The nanobody in this example covered a largely helical face of a VapC family toxin, part of a type II toxin-antitoxin system from a Bacillota bacterium. On this face, a cluster of aromatic side chains lay beside an acidic helix and a short loop.

Target: MIFVDTSALVAMADRSDYYHVPAADYLRSLTIAAGGLVITEYVLDYVLDETFTRLRLTIGHSPAAAFGNAIMTSNLYTVVNVDARIFRLAWGWFKKYDDKDFSFTDCTSFVVMKALKLEKAFTFDRHFAQAGFACCPGNDMG

Starting nanobody: QVQLQESGGGLVQPGGSLRLSCAASGTLARLIVLGWYRQAPGKERELVASINKRRLTAYAESVEGRFTISRDNVKNTLYLQMNSLKPEDTAMYYCRDLDSGSWGQGTQVTVSS

The two are predicted to dock like this:
Amino acid sequence: MIFVDTSALVAMADRSDYYHVPAADYLRSLTIAAGGLVITEYVLDYVLDETFTRLRLTIGHSPAAAFGNAIMTSNLYTVVNVDARIFRLAWGWFKKYDDKDFSFTDCTSFVVMKALKLEKAFTFDRHFAQAGFACCPGNDMG
Amino acid sequence: QVQLQESGGGLVQPGGSLRLSCAASGTLARLIVLGWYRQAPGKERELVASINKRRLTAYAESVEGRFTISRDNVKNTLYLQMNSLKPEDTAMYYCRDLDSGSWGQGTQVTVSS
């Protein structure tokens, strides 16, 4: 299983995103079992809002809705709900590491990754490395 | 960009109550997790309460049981009900969007006899 962050999902959904090609290439390189792509409901909500805004402004409403429906119906994703336990643990992370500029959504992701013992994130966000996780894809492309 | 505006601060006697409001607006404002911070004279800012869109809440120990955070998702307004106020609750109170990092300008709460 690999955790998937907002930056990776947005990059896959928006062909004009700077990271679109490396995100698509990395996803194609993965052998993914059912439920092997882990996201939180916060990541999903954030991505849907962001891709809906980008795609609506450039190519219309229908492609954004289609992307969201694909995630919601795909057997490749595990969507973790942010319940009271995860929320309070994320509160602890957010307060403890206030010098790292982590968003609260990032802190919910880190809590889920720790709980599931995930060491790798599909992300282009350096905050995951700052939190002690491996960021994939790992190659820098200048 | 998220714009935040607090109101409802003032002077109150110990044991009294106040209700703070924070109006949130802005292009692409998602407002997934909102919080109240406070900064007492000579002290660092502290996060005192937070709430998500589904109204899950968390509180600092110093205010738990006395303060209640709430939100109106239709009006995009955040509230802090403060009961049983103590002199140590005297501070500038700020609302914040905990994902974007945006701050309000603050509203003063003074608890004094």

Every structure and binding outcome described here was computed rather than measured. Residues were numbered sequentially along each chain, not by an antibody scheme. All substitutions were in the nanobody, and each mutant was compared with its parent, the best design up to that point.

## Mutant 1: R30M and A58W

Together, R30M and A58W gave a large predicted loss. In the parent, R30 in CDR1 lay against the target's Y46 and D49 and formed a salt bridge with E50, while A58 in CDR2 touched the target's F87 and W91. Methionine removed the charge and tryptophan added considerable bulk. The mutant could not be placed reliably on the target, leaving the cause unresolved.

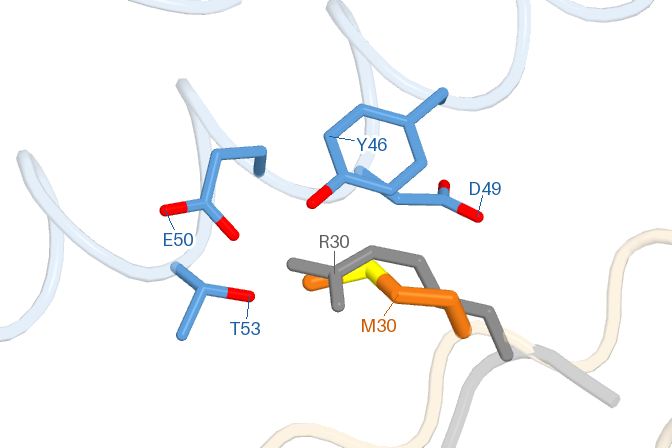
R30M near the target's Y46, D49, E50 and T53, with the old side chain gray, the new one orange and target residues blue. The close-ups each come from a single predicted structure, whose polar contacts are dashed; the discussion ignores those that don't recur across predictions.

## Mutant 2: R30K and Y59L

The pair R30K and Y59L was predicted to be harmless, though no improvement. Lysine kept the positive charge, the salt bridge to the target's E50 and the packing against Y46 and D49. At CDR2 position 59, leucine only grazed the target's W91, as tyrosine had. The parent was retained.

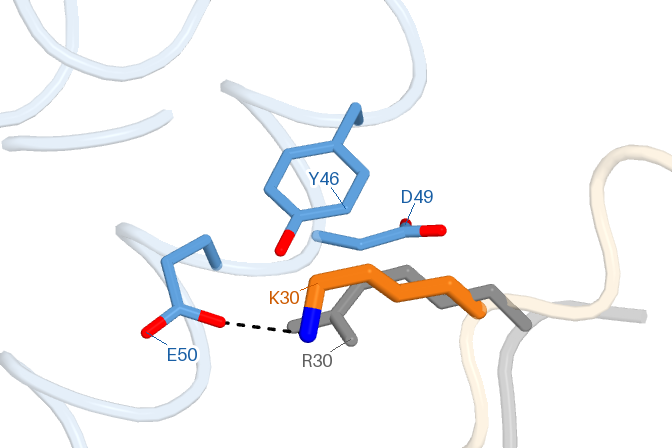
R30K beside the target's Y46, D49 and E50.

## Mutant 3: S50Y, Y59L and L98W

Computed binding fell sharply with S50Y, Y59L and L98W. S50 in CDR2 had rested on the target's W91. L98 in CDR3 had packed against the target's F94 and F104 and made a backbone-to-backbone hydrogen bond with F104. No dependable pose emerged. Since Y59L had been tolerated before, crowding by one or both new rings was the likelier explanation.

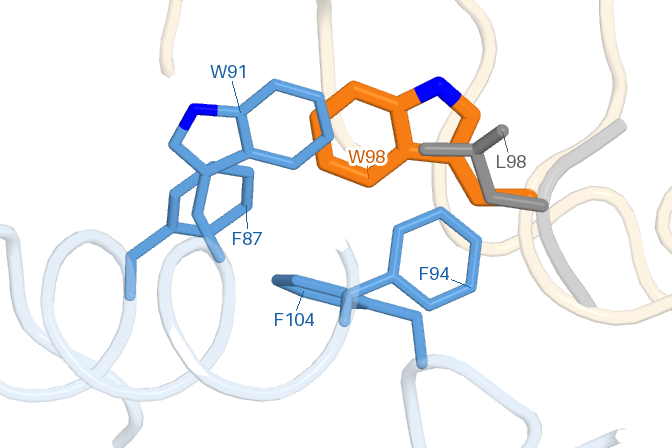
L98W among the target's F87, W91, F94 and F104.

## Mutant 4: L56M and D99Q

Combining L56M with D99Q was predicted to be harmful. L56 in CDR2 had covered the target's D83, A84 and F87. D99 in CDR3 had touched the target's S103 and hydrogen-bonded to the backbone of F104 and T105, as well as the T105 side chain. Glutamine's extra methylene may have spoiled that geometry, but the mutant's pose was uncertain and methionine could also have contributed.

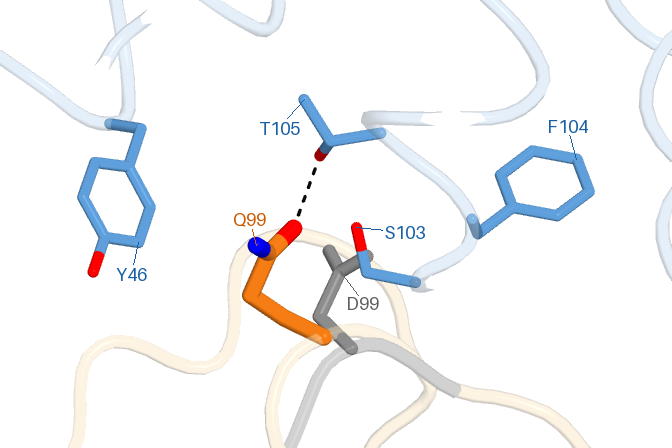
D99Q with the target's Y46, S103, F104 and T105.

## Mutant 5: Y59K and D99L

Y59K with D99L produced a large predicted loss. Y59 had made only marginal contact with the target's W91, whereas D99 had been hydrogen-bonded to the target's F104 and T105. Leucine resembles aspartate in shape, but its side chain cannot form hydrogen bonds. That made D99L the stronger suspect, although no trustworthy complex was available to confirm it.

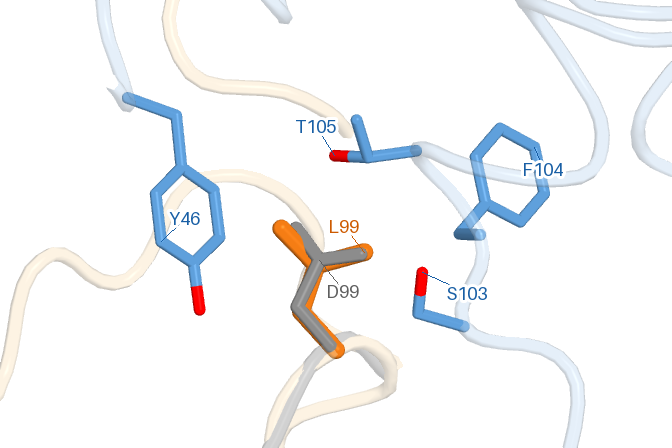
D99L near the target's S103, F104 and T105, with the mutant laid onto the parent's pose.

## Mutant 6: R30N and V33W

The substitutions R30N and V33W were predicted to be very harmful, and the binding orientation became uncertain. Asparagine could not retain the salt bridge from R30 to the target's E50. V33 in CDR1 had nestled among the target's Y42, F87 and F104, where an indole ring may have been too large to fit.

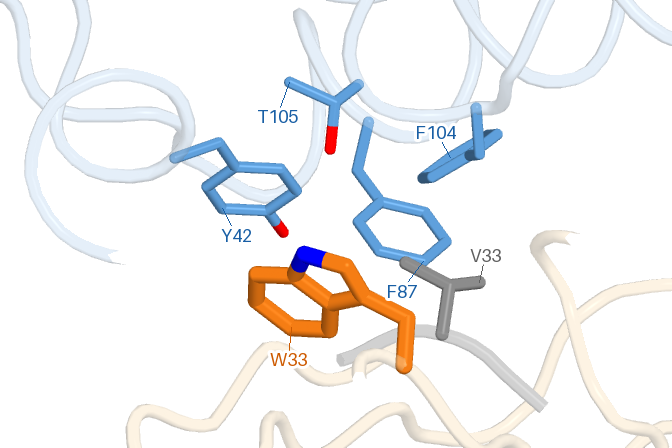
V33W among the target's Y42, F87, F104 and T105.

## Mutant 7: R54S and L98T

With R54S and L98T, computed binding went far down. R54 in CDR2 had formed a salt bridge with the target's E41 and a hydrogen bond to the backbone of V82. Serine lacked both the charge and the reach, while threonine offered less hydrophobic surface than leucine to the target's F94 and F104. Either could have explained the lack of a convincing pose.

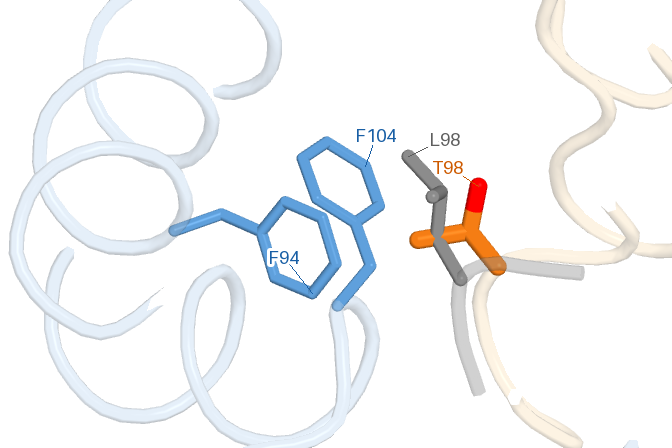
L98T beside the target's F94 and F104.

## Mutant 8: V33I, N52K and A58V

A large predicted loss followed V33I, N52K and A58V. N52 in CDR2 had hydrogen-bonded to the target's Y42 and packed against Y42 and F87, a setting that probably suited a long, charged lysine poorly. The other substitutions enlarged side chains that also touched the target's F87. Without a reliable model of the complex, their effects could not be separated.

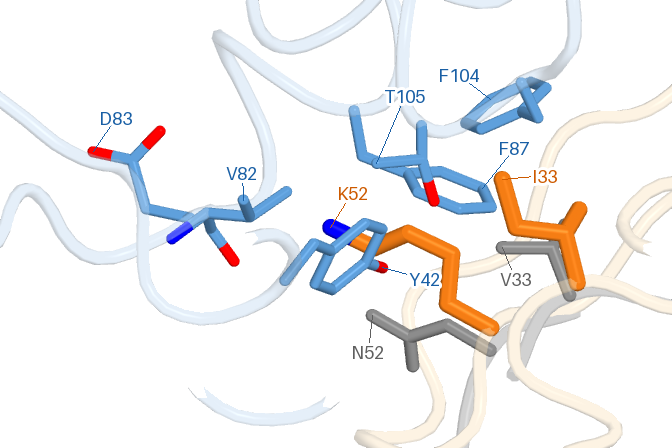
N52K and V33I near the target's Y42, F87 and F104, with the mutant laid onto the parent's pose.

## Mutant 9: I32F, S50M and A58Y

I32F, S50M and A58Y left computed binding about level. In CDR1, I32 had touched the target's Y42, whereas phenylalanine met D45 and Y46. M50 reached beyond the target's W91 to F87 and F104, and Y58 added the target's R88 to its contacts. The nanobody's R96 picked up the target's F94 as framework residue L47 lost it. Larger side chains could thus be accommodated here, but the added packing brought no predicted gain, and the parent stayed.

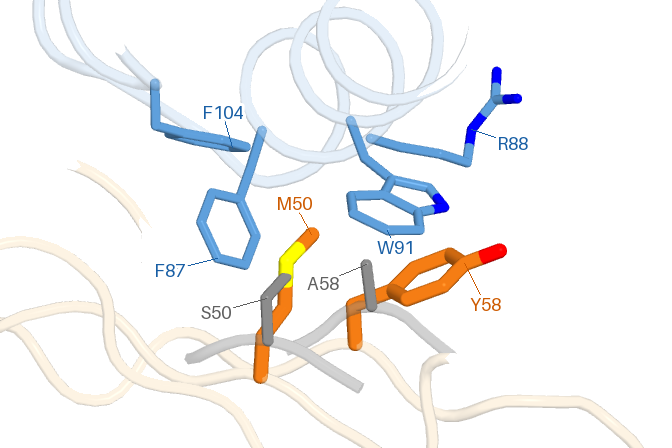
A58Y and S50M against the target's F87, R88, W91 and F104.

## Mutant 10: N52Y and L56A

N52Y paired with L56A was predicted to be strongly harmful, and no well-defined complex resulted. Tyrosine put a bulky ring where a compact amide had hydrogen-bonded to the target's Y42. Alanine removed most of the side chain that had covered the target's D83, A84 and F87. Crowding at one site and a gap at the other were both plausible causes.

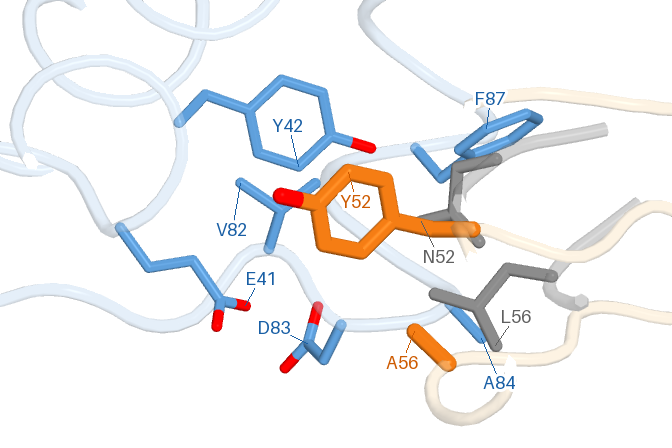
N52Y and L56A near the target's Y42, D83, A84 and F87.

## Mutant 11: V33I and R54Y

Computed binding dropped steeply for V33I with R54Y. Isoleucine added a carbon among the target's Y42, F87 and F104, and tyrosine could not reproduce arginine's salt bridge with the target's E41. The pose was again unreliable. Both replacements of R54 had now accompanied large predicted losses, although neither was tested alone.

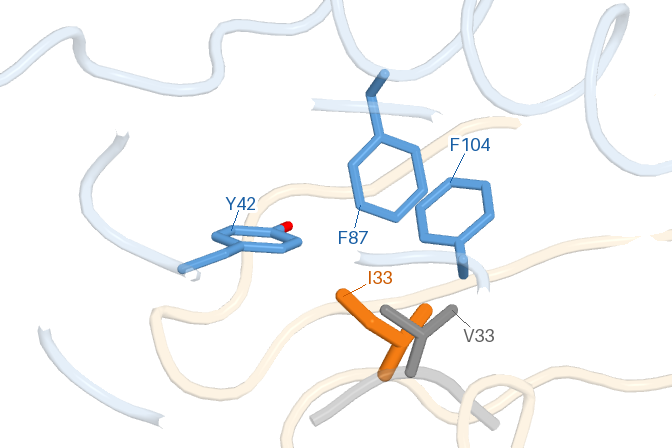
V33I facing the target's Y42, F87 and F104.

## Mutant 12: R30S, K53R and G101R

R30S, K53R and G101R delivered a large predicted gain. S30 gave up the salt bridge to the target's E50 and only brushed D49. K53 in CDR2 and G101 in CDR3 had made no consistent target contact, but R53 formed a salt bridge with the target's D45, and R101 lay against the target's D101. Contacts from the nanobody's L28 to the target's T53, and from V33 to Y42, disappeared.

The new arginines plausibly complemented the acidic surface, although credit belonged to the set as a whole. The E50 bridge was dispensable in this combination, which cautioned against blaming its loss for mutants 1 and 6. This mutant became the parent.

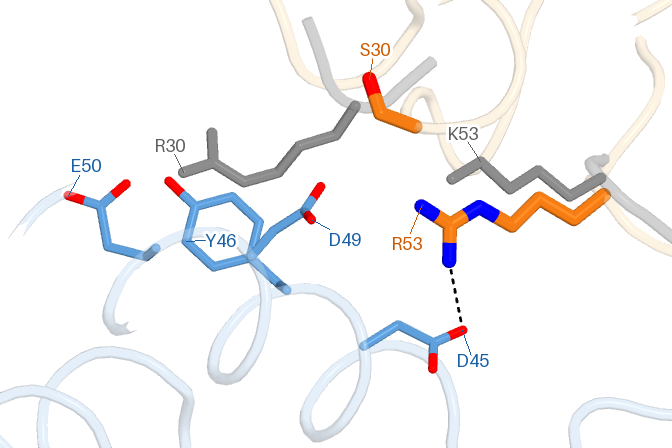
R30S and K53R along the target's D45, Y46, D49 and E50.

## Mutant 13: S50A and L56W

On the new parent, S50A and L56W lowered computed binding. Alanine still touched the target's W91, as serine had. Tryptophan kept leucine's contacts with the target's D83, A84 and F87 and added V82. The contacts did not account for the predicted loss, and the parent was kept.

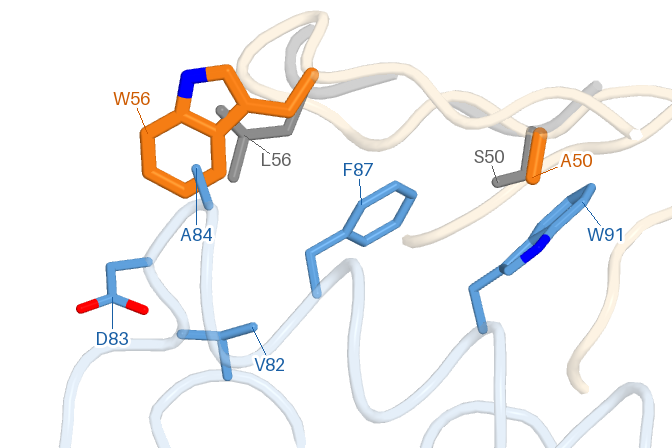
L56W and S50A with the target's V82, D83, A84, F87 and W91.

## Mutant 14: L98F and D99Q

The adjacent substitutions L98F and D99Q caused a large predicted loss, with no credible pose. Both enlarged the part of CDR3 that packed against the target's F94 and F104 and hydrogen-bonded to F104 and T105. Such bonds need precise distances and angles, which either substitution might have disturbed.

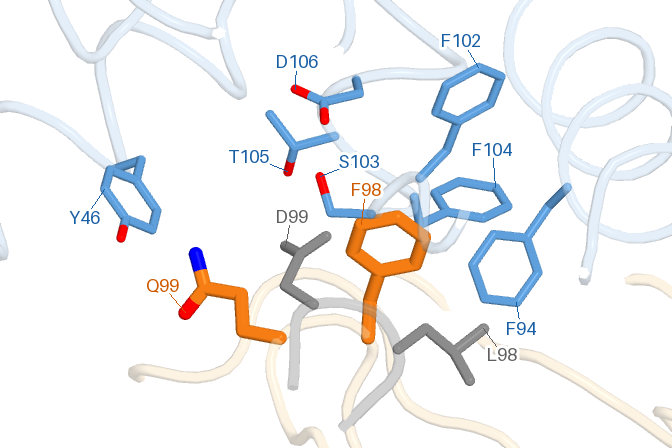
L98F and D99Q near the target's F94, S103, F104 and T105, with the mutant laid onto the parent's pose.

## Mutant 15: N52D and D99N

N52D together with D99N was predicted to be helpful. D52 kept the hydrogen bond to the target's Y42, and its packing shifted from F87 to Y42. N99 preserved aspartate's contacts with the target's S103, F104 and T105. Nearby, the nanobody's R54 took over the salt bridge to the target's D45 from R53 and packed against E41. S50 gained the target's F87, while L47 lost F94.

Unlike earlier replacements at positions 52 and 99, these conserved both size and hydrogen-bonding ability, which probably explained why they fitted. The source of the predicted gain could not be isolated. Both were carried forward in the new parent.

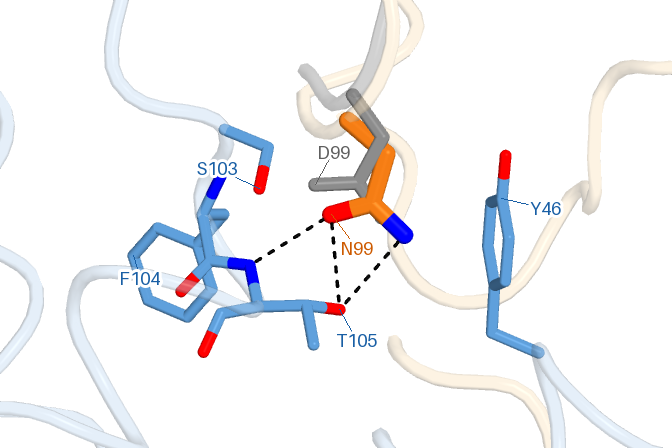
D99N beside the target's Y46, S103, F104 and T105.

## Mutant 16: L56G, A58L and R96N

L56G, A58L and R96N sent computed binding sharply down. Glycine lost the contacts with the target's D83, A84 and F87, although L58 spread from F87 onto A84 and R88. In CDR3, N96 no longer reached the target's F94. The nanobody's L98 also lost F94 and its backbone bond to F104, and R101 left the target's D101. The disruption thus extended beyond the substituted sites, suggesting that CDR3 had shifted.

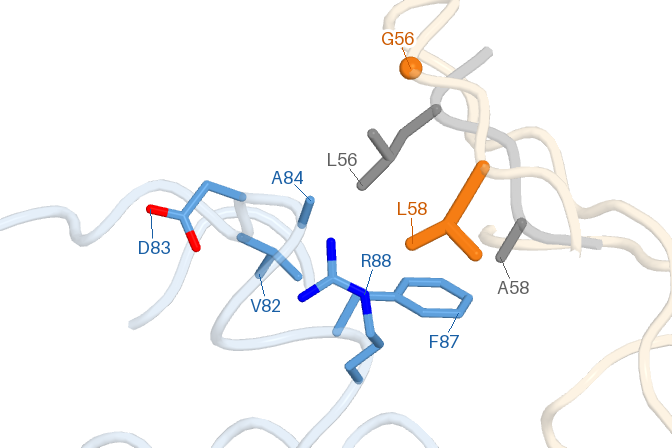
A58L and L56G near the target's D83, A84, F87 and R88.

## The resulting design

Mutant 15 was the best design overall, carrying R30S, N52D, K53R, D99N and G101R. Its interface was modelled with confidence, and its computed binding was far above that of the starting nanobody.

Final nanobody: QVQLQESGGGLVQPGGSLRLSCAASGTLASLIVLGWYRQAPGKERELVASIDRRRLTAYAESVEGRFTISRDNVKNTLYLQMNSLKPEDTAMYYCRDLNSRSWGQGTQVTVSS

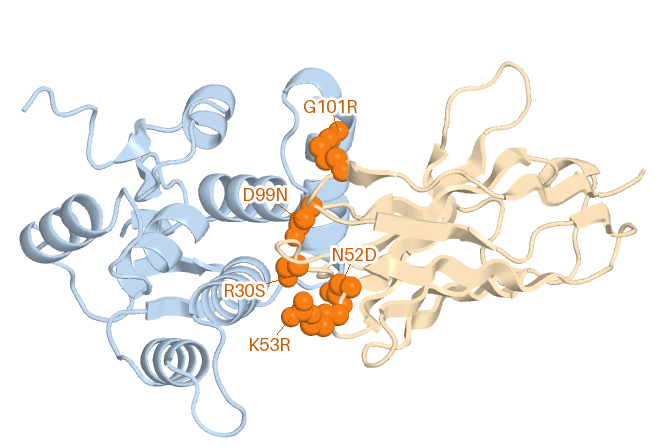
The final complex, with the target pale blue, the nanobody pale orange and side chains that differ from the start as orange spheres.

The predictions favored modest aliphatic side chains against the target's aromatic cluster: the nanobody's V33 against Y42, F87 and F104, L56 against F87, and L98 against W91, F94 and F104. They also favored short polar residues, with D52 hydrogen-bonded to the target's Y42 and N99 to its F104 and T105.

Arginines suited the surrounding acids. In the final model, the nanobody's R53 paired with the target's D49, R54 with E41 and D45, and R101 with D98, while R96 packed against F94. Position 30 did not need a charge in this setting.

With the caveat that substitutions were always tested in groups, the predictions argued against enlarging nanobody positions 33, 52, 98 or 99, removing hydrogen-bonding ability at 99, and replacing R54, L56 or L98. Added bulk at 32, 50 and 58 was tolerated in one combination, but more contact alone did not raise computed binding.